# Sequence variants of a minibinder against vaccinia virus complement control protein C3

The target was complement control protein C3 from vaccinia virus.

Target sequence: CCTIPSRPINMKFKNSVETDANANYNIGDTIEYLCLPGYRKQKMGPIYAKCTGTGWTLFNQCIKRRCPSPRDIDNGQLDIGGVDFGSSITYSCNSGYHLIGESKSYCELGSTGSMVWNPEAPICESVKCQSPPSISNGRHNGYEDFYTDGSVVTYSCNSGYSLIGNSGVLCSGGEWSDPPTCQIVKCPHPTISNGYLSSGFKRSYSYNDNVDFKCKYGYKLSGSSSSTCSPGNTWKPELPKCVR

Starting binder sequence: GPETPEEKAARMARIAKAIMSKYKGQKGPMTEEQYAEAEAEVKRLAGPDDDIKEAVFDMLEDFFDEINEAAAQ

Predicted starting complex, target first:
């Protein structure tokens, strides 16, 4: 004869059991259990204890339910501590991204009875850029406090300065690409084949300096004979050619 | 490419339905042999995918409970 069997922590008796302290079970008698929420049967079929004389043999058992495999997130990493009821997972974002939402989710029993990760996976978003950097002798057209990934601002230089580098500067990963510099306008020494400067020689040419060319004897001038040192450190109109 | 959540849910439903069809209309309660057969079939059809095995297991247990309840009436 057996007395009332123990009740494991992860299950409950399916039916009311005899509460009389003098109650005895015969060999072969069974008592059935159900798993508590968050647990499931290890094998299909009932969980029961069978009386073997003075003891009970438990058939089947309850084990922790598992959540679905957690989803990866774009631009981030997932660290899985476990996938059973009560386990946690942790998300982190790659460099240049920040996390929107919760980094840690737990395997829980959801309202529909399914095992779910709660809260939902976060999003990794590119860090926004702040105001574009200032440059000496120049300016940019940005007026926002913050810029989203992929934003472009345009730089220009003050009068008498040439822009060196890219005038468009890109926000990527929370950082602006390298801004241009503004250097004082200085044009290269102008020369043409089979011609000469009629305006005279200067050691350096600044913004709005003018040069005039003439061709050597036997050659004809093609293009403009006069050019002006312009932004971009270039002569405009383009220097002429001397042709036969 | 990887199976979408919708495709996975459809596969779960197909596996569960295929196994349930073997017991549909059964008059008597489920036997230990029938439980073992159903469990083996879930493992065979789901393969290594633990998510599918657990989900199908749950669907079948509900269905088998209905069979056993009907048999007890």
């Amino acid at each position: 004869c057996c007395t009332i069997p123990s009740r494991p922590i992860n299950m409950k008796f399916k039916n009311s059991v005899e509460t009389d302290a003098n109650a005895n079970y015969n060999i072969g008698d069974t008592i059935e259990y159900l798993c508590l929420p968050g647990y499931r049967k290890q094998k299909m079929g009932p969980i029961y204890a069978k009386c073997t004389g003075t003891g009970w043999t438990l058939f089947n058992q309850c084990i922790k339910r598992r959540c679905p495999s957690p989803r990866d997130i774009d631009n981030g990493q997932l660290d899985i501590g476990g996938v059973d009821f009560g386990s946690s997972i942790t998300y982190s974002c790659n460099s240049g991204y920040h996390l929107i939402g919760e980094s840690k989710s737990y395997c829980e029993l959801g309202s529909t009875g399914s095992m779910v990760w709660n809260p939902e996976a976060p999003i990794c978003e590119s860090v926004k850029c702040q105001s574009p950097p200032s440059i000496s002798n120049g300016r940019h057209n940005g007026y926002e406090d913050f810029y989203t990934d992929g934003s472009v601002v345009t730089y220009s230089c003050n009068s008498g300065y040439s822009l060196i580098g890219n005038s468009g500067v890109l926000c990527s990963g929370g950082e602006w690409s390298d801004p241009p510099t503004c250097q004082i306008v200085k044009c290269p020494h102008p020369t043409i084949s089979n011609g000469y400067l009629s305006s005279g020689f200067k050691r350096s040419y600044s913004y709005n300096d003018n040069v005039d060319f003439k061709c050597k004897y036997g050659y004809k001038l093609s293009g403009s004979s006069s050019s002006t040192c312009s932004p971009g450190n270039t002569w405009k109109p383009e220097l002429p050619k001397c042709v036969r | 490419g990887p199976e979408t959540p919708e495709e996975k849910a459809a596969r779960m439903a197909r596996i569960a339905k295929a196994i349930m069809s073997k017991y549909k209309g059964q008059k008597g309660p489920m036997t230990e042999e029938q439980y073992a057969e159903a469990e083996a079939e879930v493992k065979r059809l789901a393969g290594p995918d633990d998510d599918i095995k657990e989900a199908v297991f749950d669907m079948l247990e509900d269905f088998f409970d209905e069979i056993n309840e009907a048999a007890a009436q």

All structures and effects on binding were predicted computationally, and none was measured by experiment.

## 1. E54D

E54D, in helix 3, was predicted to improve binding over the starting design and became the running best. Glutamate had formed salt bridges with target R40 and R66, packed against both and hydrogen-bonded to the R66 backbone. Aspartate kept only the salt bridges, while binder D50 gained one with target R66. The shorter side chain may have let the two acids share this basic patch more favorably.

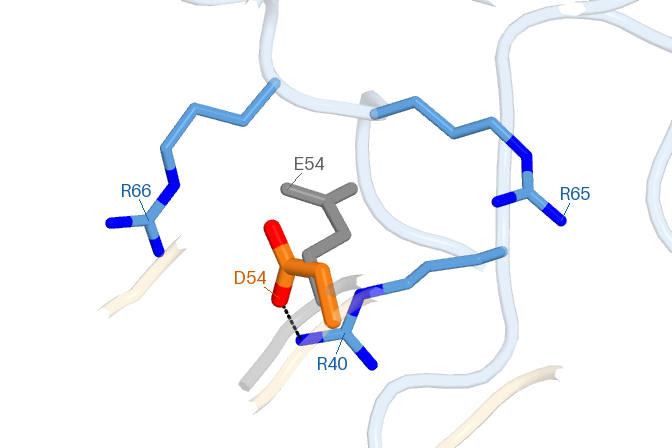
E54D with target R40, R65 and R66; the old side chain is gray, the new one orange and target residues blue. Dashes in these pictures mark polar contacts in a single prediction; only those that persist from model to model count as bonds in the text.

## 2. E32I/V42L/F57Y

E32I/V42L/F57Y was a poorer predicted binder than the running best. In helix 3, F57 had rested against target K41, K43 and M44; tyrosine hydrogen-bonded to all three backbones but lost the K41 packing. I32 gave up a marginal contact with target Y48, and position 42 still only grazed target M44. Burying the hydroxyl may have cost more than its bonds returned, although F57Y was not tested alone.

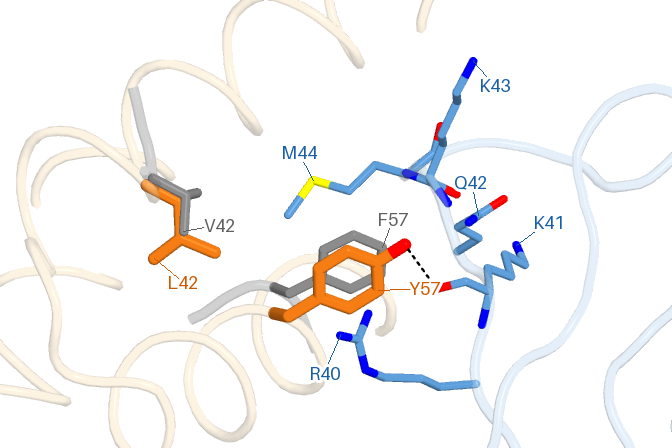
F57Y and V42L with target residues R40 to M44.

## 3. E39Q/D50L/K53Y

E39Q/D50L/K53Y gave a better predicted binder, and all three changes were carried forward. In helix 2, Q39 retained glutamate's contacts with target M44 and added packing against K43 and a hydrogen bond to the Q42 backbone, plausibly because an amide can donate as well as accept. L50 kept the packing against target R66 without the salt bridge, and Y53 brushed target R40 and R66. No single change could be credited.

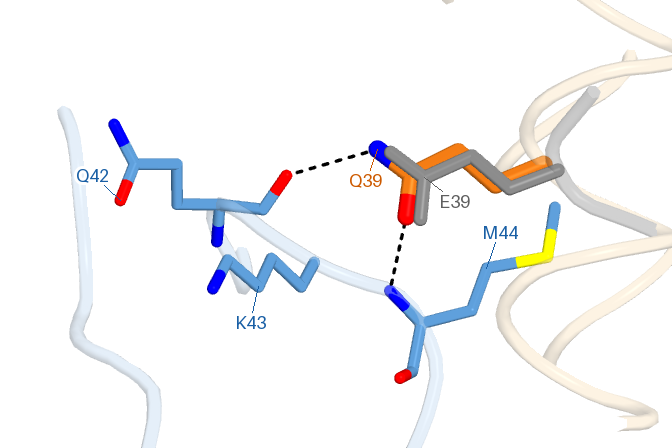
E39Q with target Q42, K43 and M44.

## 4. Q39M/L50E/E61S

Q39M/L50E/E61S was predicted to impair binding. M39 and S61 still lay against target M44, but position 39 lost its backbone hydrogen bonds, and position 61, in helix 3, lost its salt bridge to target K41 and its bond to the G45 backbone. New salt bridges, including binder E50 to target R66, apparently did not compensate.

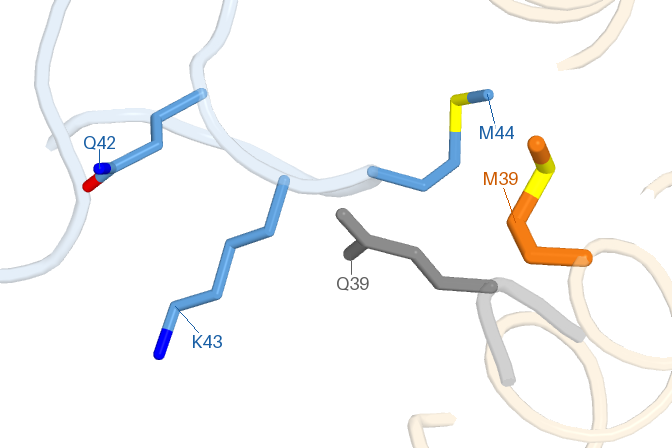
Q39M with target Q42, K43 and M44.

## 5. Y35T

The single change Y35T produced a poorer predicted binder. From helix 2, tyrosine had covered target M44, G45 and P46, whereas threonine reached only M44. Binder E32 also lost its hydrogen bond to target Y48. A broad ring probably suited this loop better than a small polar side chain.

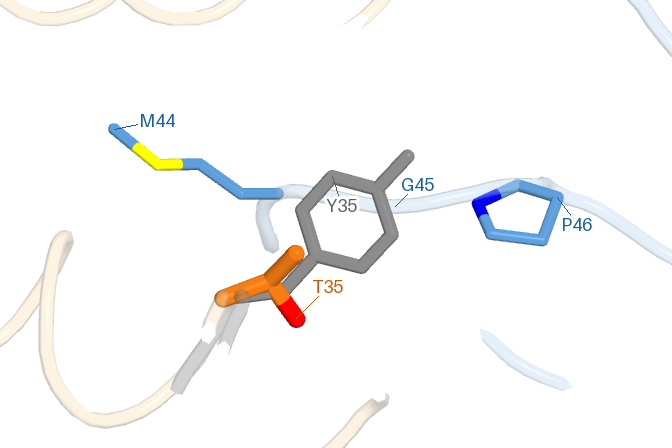
Y35T with target M44, G45 and P46.

## 6. A18K/Q39E/E41Q

A18K/Q39E/E41Q left predicted binding about the same and was not retained. Binder positions 18 and 41 made no lasting contact before or after. E39 held on to target M44 but not to Q42 or K43, suggesting that glutamine's extra contacts mattered little.

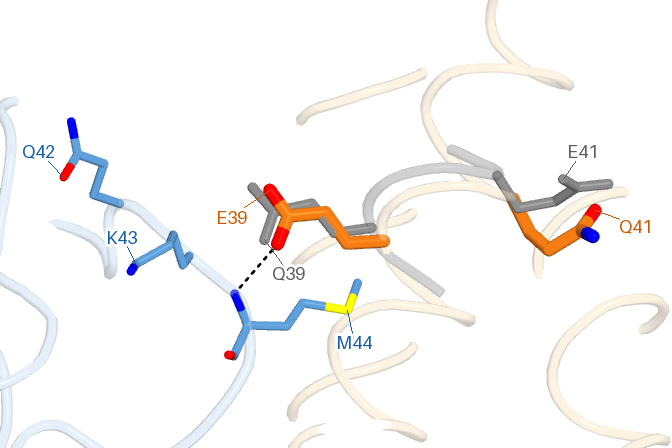
Q39E and E41Q with target Q42, K43 and M44.

## 7. E32P/A36E/Q39E

With E32P/A36E/Q39E, predicted binding was essentially unchanged, and the running best stood. P32 lost the hydrogen bond to target Y48, position 36 stayed out of contact, and E39 again engaged only target M44. Binder F64 also left target M44. None of these lost contacts appeared essential.

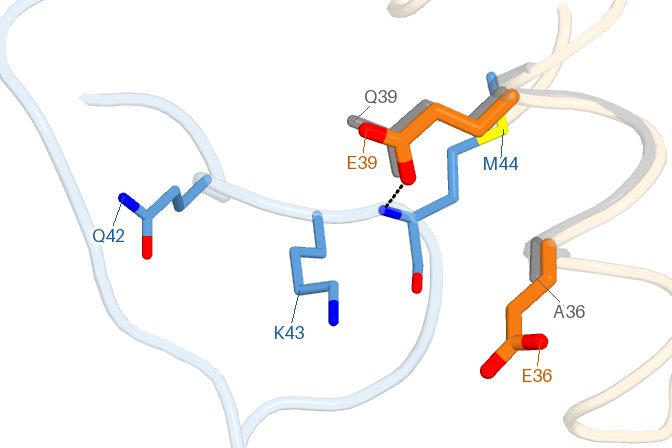
Q39E and A36E with target Q42, K43 and M44.

## 8. E32M/L50Q/D54I

E32M/L50Q/D54I was a poorer predicted binder. I54 packed against target R40 but could not replace aspartate's salt bridges to R40 and R66, and Q50 scarcely reached target R66. M32 traded its hydrogen bond for packing against target P46 and Y48. Losing the acid between two arginines was a plausible cause, though not an isolated one.

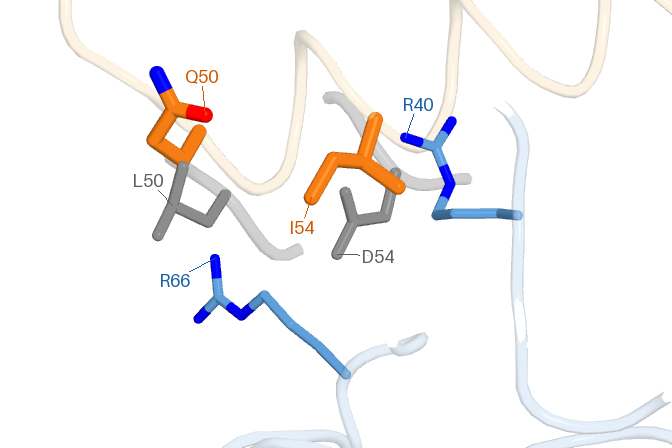
D54I and L50Q with target R40 and R66.

## 9. Y53W

Y53W was predicted to impair binding. Both rings made only glancing contact with target R40 and R66. Binder Q39 lost its contacts with target Q42 and K43, and binder F64 left target M44, but design 7 had tolerated the same losses. The contacts therefore did not explain the result.

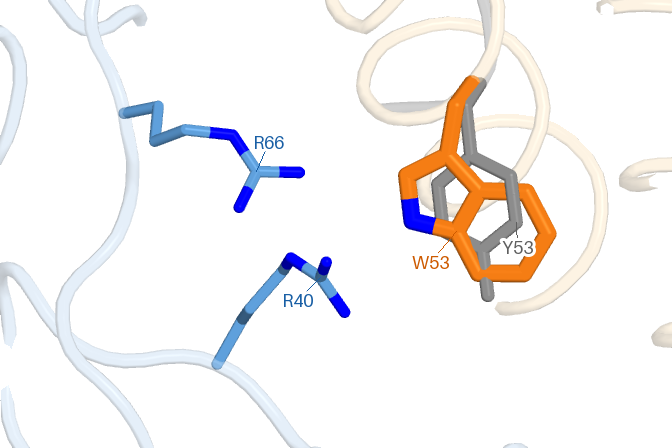
Y53W with target R40 and R66.

## 10. Q39E/L50E/L60Y

Q39E/L50E/L60Y was a far poorer predicted binder. In helix 3, L60 had packed against target M44, whereas Y60 found no stable partner. E50 exchanged packing against target R66 for a salt bridge with R40, and hydrogen bonds to target Y48 and S69 disappeared. Because Q39E had been tolerated twice, the bulky tyrosine or the acid at position 50 was the likelier cause.

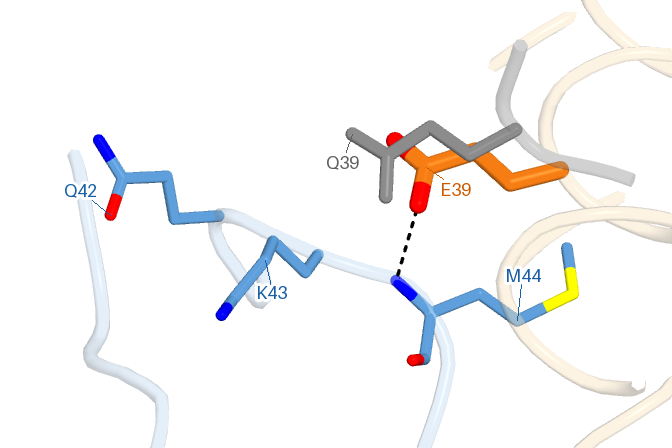
Q39E with target Q42, K43 and M44.

## 11. L60D

L60D alone was predicted to impair binding severely. Aspartate still touched target M44 and added a salt bridge to K41 and a hydrogen bond to the G45 backbone. However, binder E32 and D51 lost their bonds to target Y48 and S69, respectively. Placing a charge against methionine probably carried a desolvation cost and may have shifted the binder.

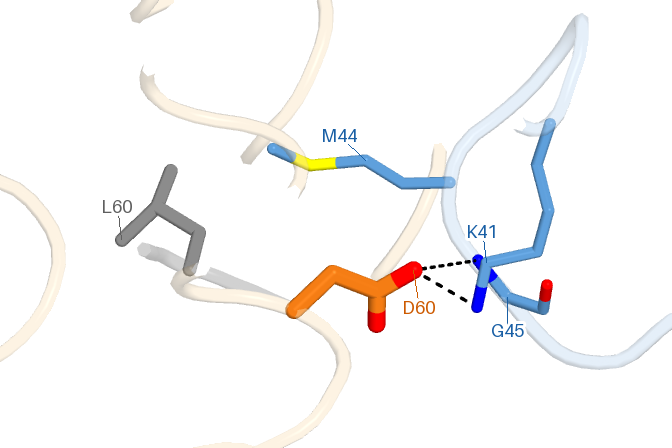
L60D with target K41, M44 and G45, the old binder superimposed on the new pose.

## 12. Y35N/M59R/E61T

Y35N/M59R/E61T yielded a poorer predicted binder. N35 no longer reached target P46, and T61 merely packed against target K41, losing the salt bridge and the contacts with M44 and G45. Position 59 remained out of contact. Shortening residue 35, residue 61 or both probably outweighed the salt bridges gained elsewhere.

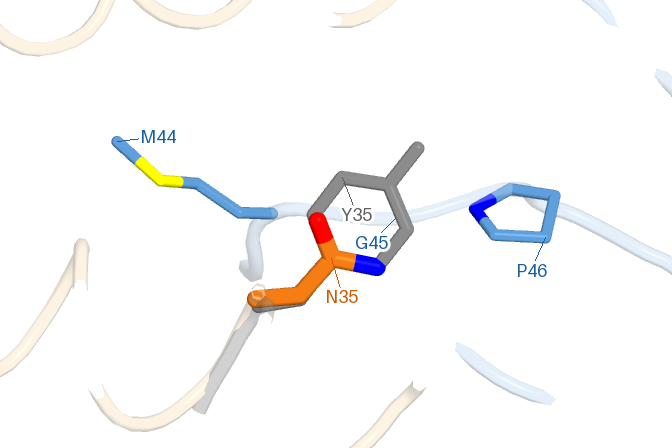
Y35N with target M44, G45 and P46.

## 13. E61I

On its own, E61I was predicted to impair binding. Isoleucine preserved packing against target M44 but lost the K41 salt bridge and the G45 backbone bond, while binder D58 lost its salt bridge to target R65. Nonpolar contact alone seemed insufficient at this position.

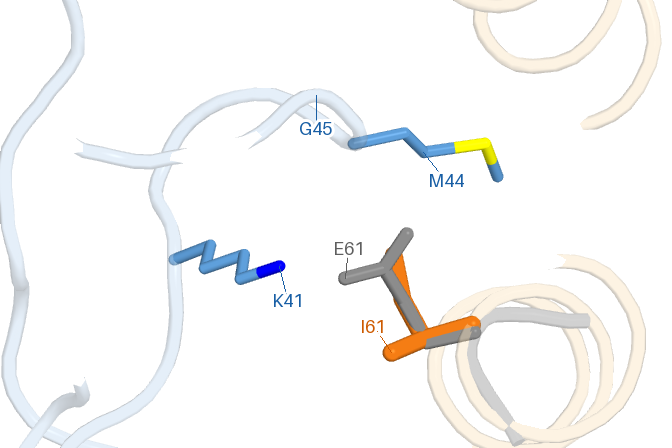
E61I with target K41, M44 and G45.

## 14. D54E/F57Y/E61D

D54E/F57Y/E61D was a poorer predicted binder, although every change was conservative. E54 lost the salt bridge to target R66, and Y57 again bonded to the target backbone at K41, K43 and M44. D61 kept the salt bridge to target K41 but lost M44 and G45. With charges unchanged, side-chain length or the added hydroxyl presumably mattered.

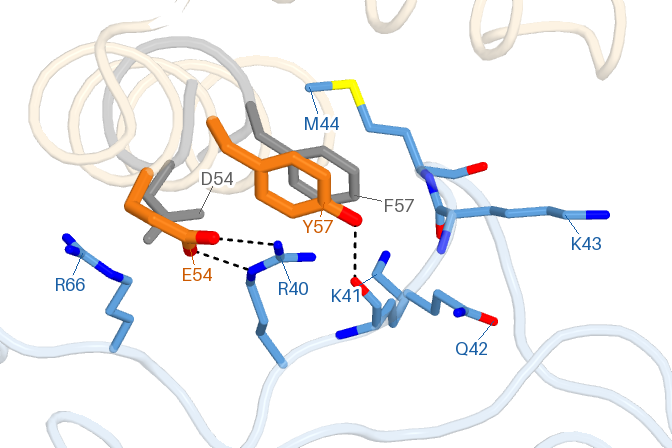
F57Y and D54E with target R40 to M44 and R66.

## 15. K17E/V42L/L45E

K17E/V42L/L45E was predicted to improve binding slightly and became the running best. Binder positions 17 and 45 made no persistent contact before or after, and L42, like valine, only skimmed target M44. The contacts did not account for the gain, although added negative charge may have complemented the basic site.

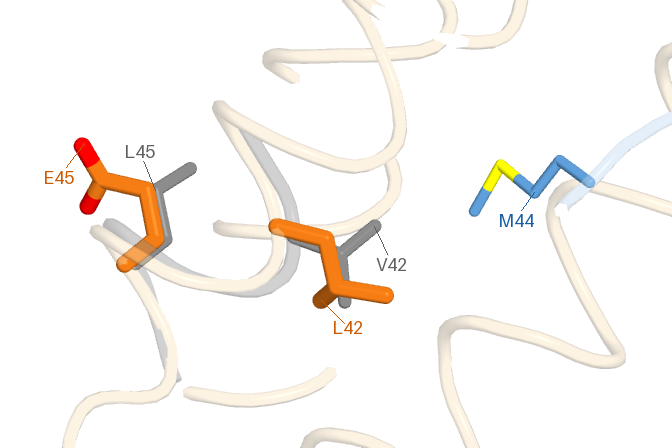
V42L and L45E with target M44.

## Final design and interface preferences

Design 15 was the best overall and a far better predicted binder than the start, with a confidently modelled interface. It carried K17E/E39Q/V42L/L45E/D50L/K53Y/E54D.

Final binder sequence: GPETPEEKAARMARIAEAIMSKYKGQKGPMTEEQYAEAQAELKREAGPDLDIYDAVFDMLEDFFDEINEAAAQ

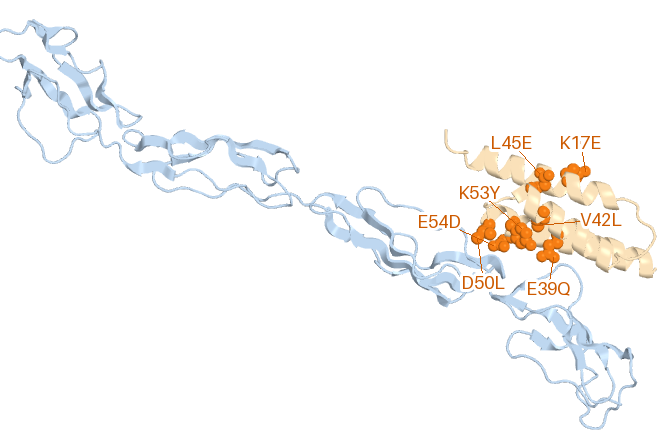
The final complex, with the target pale blue, the binder pale orange and side chains that differ from the start as orange spheres.

The predictions favored a binder that surrounded target M44 with a broad ring at position 35, phenylalanine at 57 and leucine at 60. Glutamate at 61 reached both target K41 and the G45 backbone, while either glutamine or glutamate at 39 bonded to the target M44 backbone. The target's arginines favored acids, with binder D54 bridging R40 and R66 and binder D58 pairing with R65. Beside them, binder L50 packed against target R66 and binder D51 bonded to target S69, although positions 51 and 58 were never varied.

The predictions most strongly disfavored aspartate at binder position 60. They also disfavored small residues at 35, shorter or uncharged residues at 61, glutamate at 54 and tryptophan at 53. Tyrosine at 57 or 60 and isoleucine at 54 appeared unfavorable but were tested only alongside other changes.